The target was a cupin domain-containing protein from Rhodocyclales, possibly a single domain of a longer chain. Its site combined several strands with neighbouring loops, and the binder was an antibody Fv. All structures and binding outcomes here were computed, and none was measured experimentally.

Target sequence: MIFRHNDMHVEHKTGIHDGQGEVSLRYLIERNTHPNLRLLTWMHVAPGASVGLHHHRLETEYYLLLKGAVRVNDNGSISDMHAGDLLQTASGQGHALENIGDETADLLVFVVTHAEHPLNTRSSV

Starting Fv: VH: QVQLLESGGGLVQPGGSLRLSCAASGFSLDSYAMSWVRQAPGKGLEWVSGIYGSGRATYYADSVKGRFTISRDNSKNTLYLQMNSLRAEDTAVYYCARRPSVLDGNNGLHYWGQGTLVTVSS VL: QSVLTQPPSASGTPGQRVTISCSGSSSNIGDHSVSWYQQLPGTAPKLLIYKNDQRPSGVPDRFSGSKSGTSASLAISGLQSEDEADYYCSANDSSVNNTVFGGGTKLTVL

Numbering runs sequentially along each chain. Binder residues carry HC (heavy chain) or LC (light chain); unmarked residues belong to the target. Each mutant was compared with the template, the best design up to that point, initially the starting Fv.

## Mutant 1

Let's talk about alanine in place of HC Gly53 and glycine in place of HC Asn107. Together they badly hurt predicted binding. HC Gly53 had made a backbone hydrogen bond to Glu98, and HC Asn107 had hydrogen-bonded to Asp18. The mutant could not be placed reliably, though losing the amide that met Asp18 plausibly contributed.

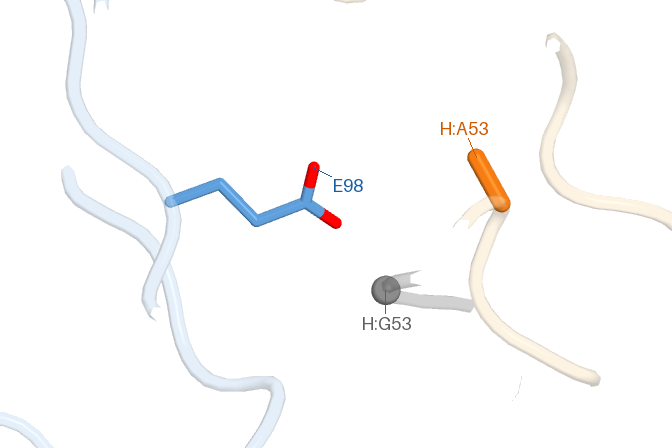
Alanine in place of HC Gly53, overlaid on the template's pose near Glu98, with the old residue gray, the new orange and the target blue. Each close-up shows one of several predicted models, with close polar atoms joined by dashes; a bond that most other predictions lack is treated as absent in the text.

## Mutant 2

Introducing threonine in place of HC Gly105 and proline in place of LC Asn92 brought a steep decline in predicted binding. The originals had only grazed Leu53 and the Asp18 loop, respectively. No dependable pose emerged; both replacements restrict the backbone and may have distorted their loops.

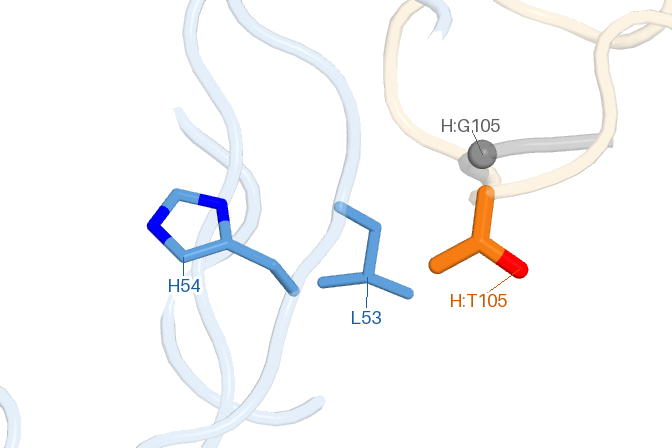
Threonine in place of HC Gly105, with Leu53 and His54.

## Mutant 3

The mutant with alanine in place of HC Gly53 and glutamate in place of LC Ser94 lost predicted affinity. The alanine lacked glycine's backbone bond to Glu98, the glutamate only brushed Thr14 where serine had packed, and LC His32 lost its hydrogen bond to Asp18. Even a methyl group may have crowded CDR-H2.

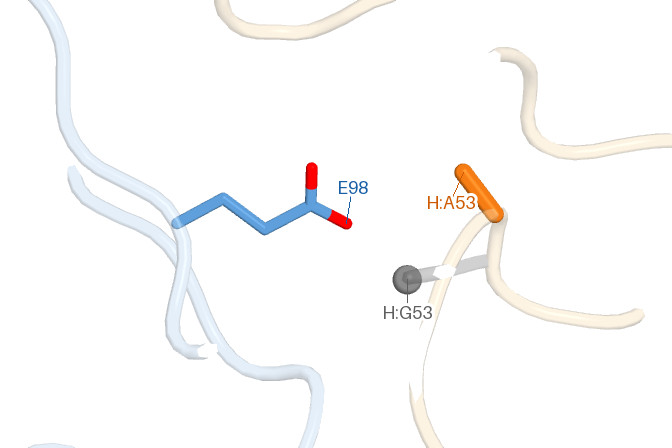
Alanine in place of HC Gly53, with Glu98.

## Mutant 4

Consider phenylalanine in place of HC Tyr52 and glycine in place of LC Asn98. They left predicted binding about the same, and were not kept. Phenylalanine rested on Gln20 as tyrosine had, suggesting the hydroxyl was dispensable. LC position 98 made no lasting contact either way.

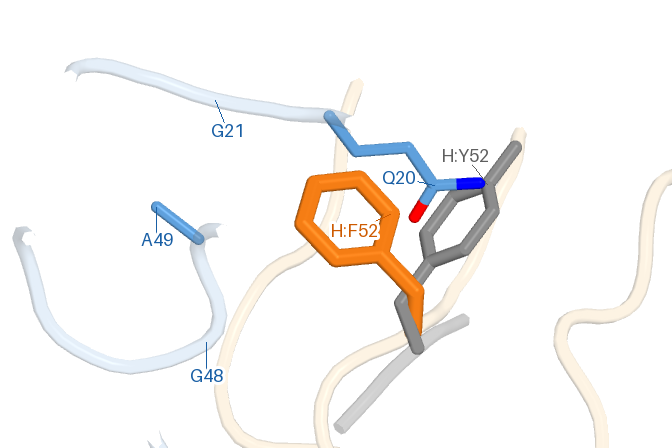
Phenylalanine in place of HC Tyr52, with Gln20, Gly21 and Gly48.

## Mutant 5

With glutamine in place of HC Leu103 and arginine in place of HC Gly105, predicted binding fell sharply. The leucine had lain against Arg71, Val72, Asn73, Ile78, Ala96, Leu97 and Glu98, while the glycine merely skimmed Leu53. The mutant's pose was uncertain, but a polar amide probably suited that partly hydrophobic patch poorly.

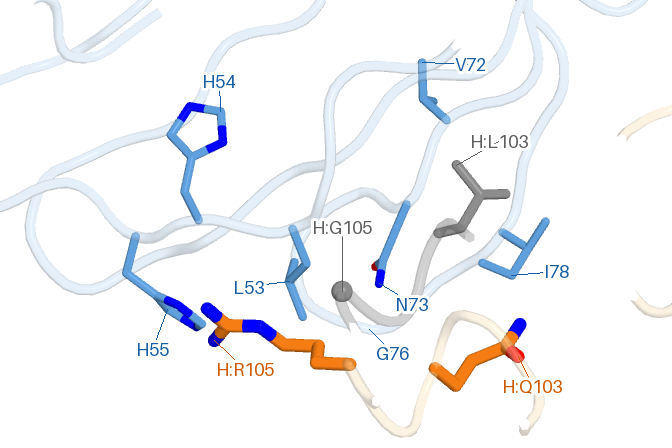
Glutamine in place of HC Leu103 and arginine in place of HC Gly105, overlaid on the template's pose near Leu53, Val72, Asn73 and Ile78.

## Mutant 6

The mutant carrying tyrosine in place of HC Ser54 and glutamine in place of LC Asn92 gained predicted affinity and became the template. Serine had hardly reached Arg71, whereas tyrosine hydrogen-bonded to Arg71 and Glu98 and packed against Glu98 and Ile100. Glutamine, longer than asparagine, turned a glancing contact into a hydrogen bond with the Gly19 backbone. Added reach probably helped, though neither replacement was tested alone.

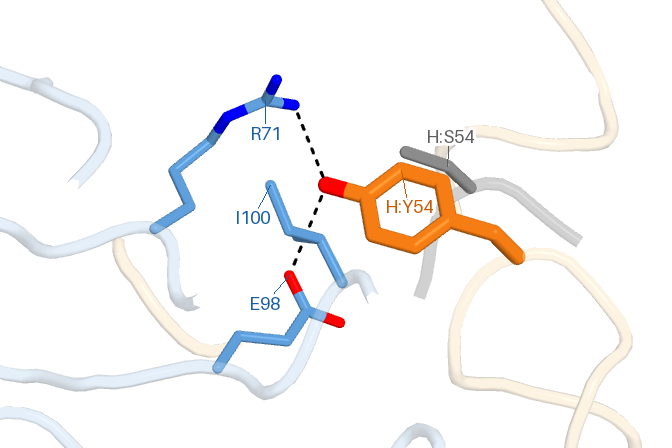
Tyrosine in place of HC Ser54, with Arg71, Glu98 and Ile100.

## Mutant 7

Let's talk about arginine in place of HC Ala33 and leucine in place of HC Asp104. They helped predicted binding and were carried forward. Their own contacts explained little, since the positions still only grazed Gln20 and Leu53, respectively. Elsewhere, HC Val102 settled against Gly19 and HC Asn107 gained hydrogen bonds to Asp18, while HC Tyr52 and HC Arg99 lost bonds to the target backbone.

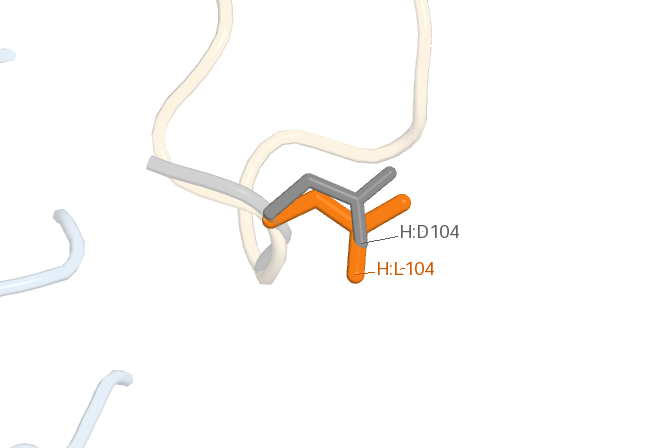
Leucine in place of HC Asp104, with no target residue near enough to draw.

## Mutant 8

Putting proline in place of both HC Tyr54 and HC Gly105 produced a large drop in predicted binding. The first proline still met Ile100 but could not hydrogen-bond to Arg71; the second packed on Leu53, which glycine had only brushed. HC Arg56 and HC Asn107 lost hydrogen bonds too, suggesting that the rigid rings disturbed both loops.

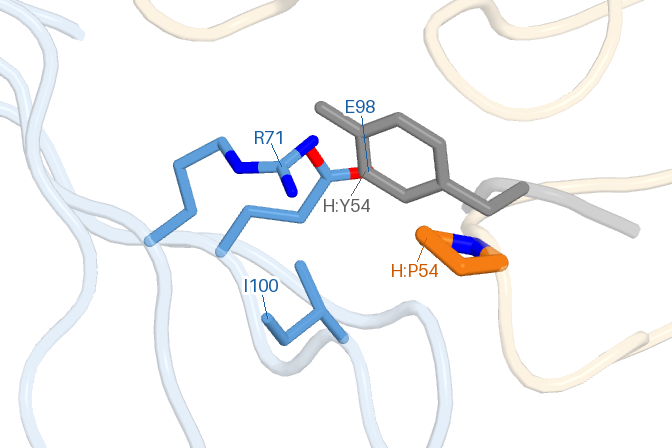
Proline in place of HC Tyr54, with Arg71, Glu98 and Ile100.

## Mutant 9

The mutant with isoleucine in place of HC Val102 and leucine in place of LC Asn97 lost much predicted affinity. Isoleucine kept valine's packing on Gly19, Ser50 and Glu98, and leucine kept asparagine's on Thr14. HC Arg56 lost its bond to the Ile100 backbone, but the contacts hardly accounted for so large a fall.

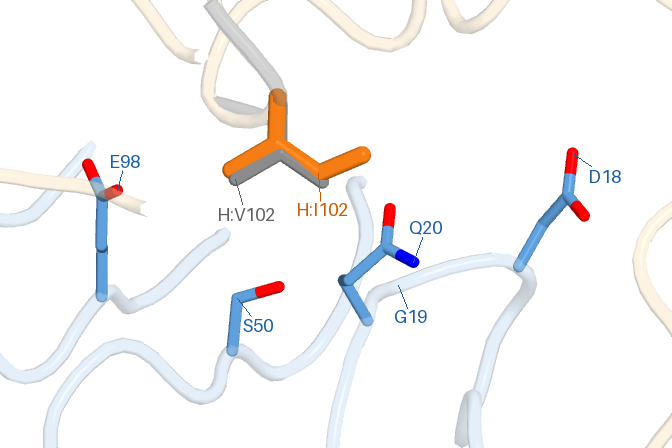
Isoleucine in place of HC Val102, with Gly19, Ser50 and Glu98.

## Mutant 10

Consider glutamate in place of HC Leu29 and phenylalanine in place of HC Leu109. They improved predicted binding, and this mutant became the template. Neither position touched the target consistently before or after, so any effect was presumably indirect, perhaps through loop shape.

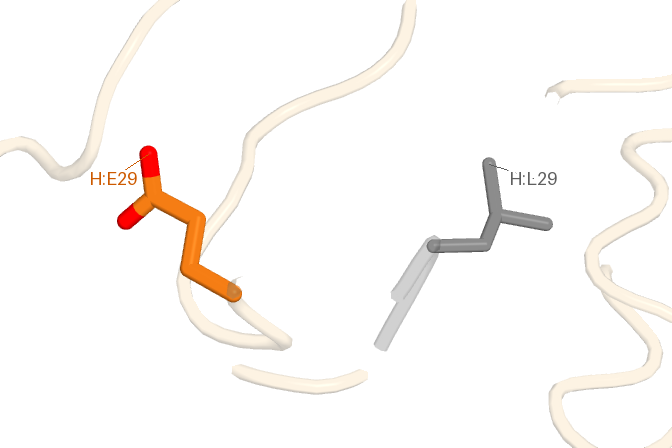
Glutamate in place of HC Leu29, with the earlier binder overlaid on the new pose and no target residue near enough to draw.

## Mutant 11

Introducing histidine in place of HC Tyr59 and tyrosine in place of LC Ser94 gave no real shift in predicted binding, so the template stayed. Histidine gave up tyrosine's packing on Gln20, and the new tyrosine touched Thr14 more loosely than serine had. New packing of HC Tyr52 on Gly48 and HC Arg56 on Ile100 may have compensated, although the arginine shed other contacts.

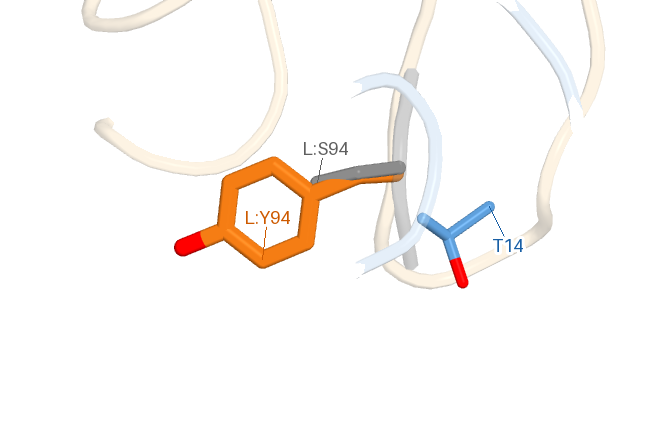
Tyrosine in place of LC Ser94, with Thr14.

## Mutant 12

The mutant with isoleucine in place of HC Val102 and tyrosine in place of HC Leu104 roughly kept its predicted affinity and was not adopted. Isoleucine again matched valine's contacts, and tyrosine packed on Ile78, which leucine had only skimmed. This cast suspicion on LC Leu97 in mutant 9, although the templates differed and the tyrosine could have masked a cost.

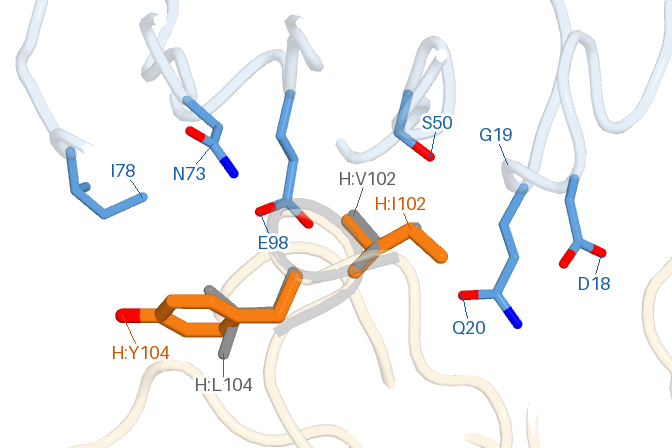
Isoleucine in place of HC Val102 and tyrosine in place of HC Leu104, with Gly19, Ser50, Ile78 and Glu98.

## Mutant 13

Let's talk about tryptophan in place of HC Tyr52 and arginine in place of HC Val102. They severely hurt predicted binding. Tryptophan kept the Gln20 contact and added a hydrogen bond to the Gly48 backbone. Arginine bonded to the Asp18 and Gly19 backbone but abandoned valine's packing on Glu98. HC Tyr54 also stopped packing on Glu98, and HC Arg56 left Pro47 and Gly48, so the extra bulk probably displaced useful neighbours.

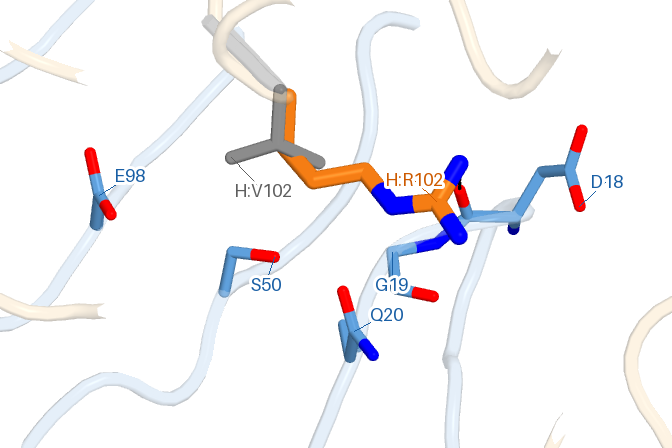
Arginine in place of HC Val102, with Asp18, Gly19, Gln20, Ser50 and Glu98.

## Mutant 14

With arginine in place of HC Tyr52 and glycine in place of HC Tyr54, predicted binding declined. Arginine traded packing on Gln20 for a salt bridge with Glu98 and a bond to the Asn99 backbone. Glycine lost tyrosine's hold on Arg71, Glu98 and Ile100, and HC Arg56 lost packing as well. The new polar contacts apparently could not make up for the missing rings.

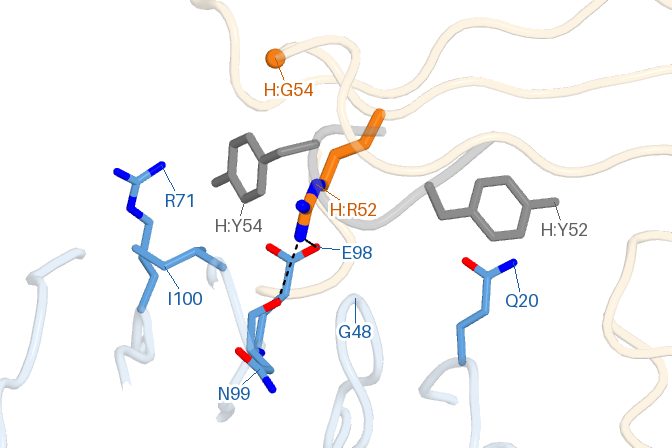
Arginine in place of HC Tyr52 and glycine in place of HC Tyr54, with Gln20, Arg71, Glu98, Asn99 and Ile100.

## Mutant 15

The mutant with threonine in place of HC Leu103 and tyrosine in place of HC Asn107 suffered a large loss of predicted affinity. Threonine preserved the backbone bond to Asn73 but none of leucine's packing, presumably being too short and polar. Tyrosine lost asparagine's hydrogen bonds to Asp18. Either loss could have driven the result.

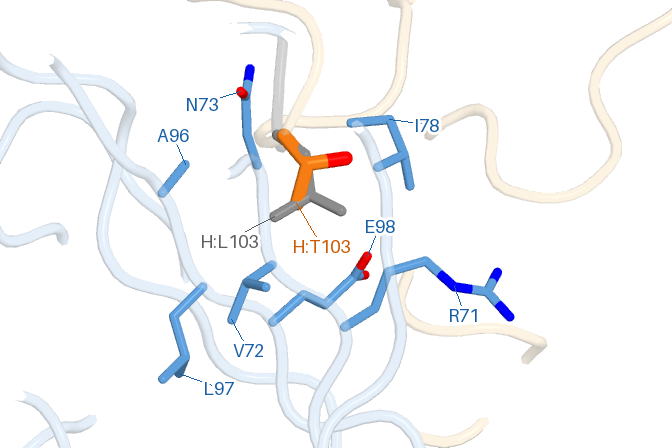
Threonine in place of HC Leu103, with Arg71, Val72, Asn73, Ile78, Ala96, Leu97 and Glu98.

## The best design and what the target favored

Mutant 10 was the best overall, with a confidently modelled interface and far better predicted binding than the start. It had acquired HC Glu29, HC Arg33, HC Tyr54, HC Leu104, HC Phe109 and LC Gln92.

Final Fv: VH: QVQLLESGGGLVQPGGSLRLSCAASGFSEDSYRMSWVRQAPGKGLEWVSGIYGYGRATYYADSVKGRFTISRDNSKNTLYLQMNSLRAEDTAVYYCARRPSVLLGNNGFHYWGQGTLVTVSS VL: QSVLTQPPSASGTPGQRVTISCSGSSSNIGDHSVSWYQQLPGTAPKLLIYKNDQRPSGVPDRFSGSKSGTSASLAISGLQSEDEADYYCSAQDSSVNNTVFGGGTKLTVL

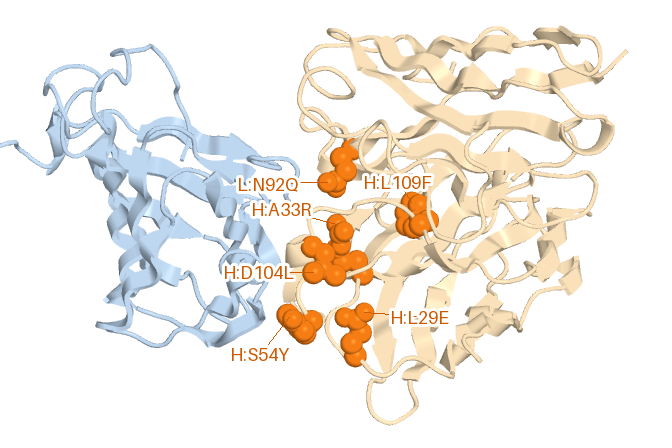
The final complex, with the target pale blue, the binder pale orange and side chains changed from the start as orange spheres.

Replacements always came in pairs, so preferences at single positions remained inferences. On the strands, the predictions favored leucine at HC 103 against the patch around Val72, Ile78 and Leu97, a compact aliphatic side chain at HC 102 over Ser50 and Glu98, and tyrosine at HC 54 spanning Arg71, Glu98 and Ile100. HC Arg56 added a salt bridge with Asp102.

Along the Asp18 loop, they favored hydrogen-bonding side chains: HC Asn107, LC His32 and LC Ser33 for Asp18, and LC Gln92, which finally bonded to Gln20. Tyrosine or phenylalanine suited HC 52 against Gln20.

The predictions argued against replacing HC Gly53 or HC Gly105, polar residues at HC 103, prolines at the loop positions tried, and possibly leucine at LC 97. They also disfavored oversized side chains at HC 52 and HC 102, whose new hydrogen bonds came with lost packing nearby.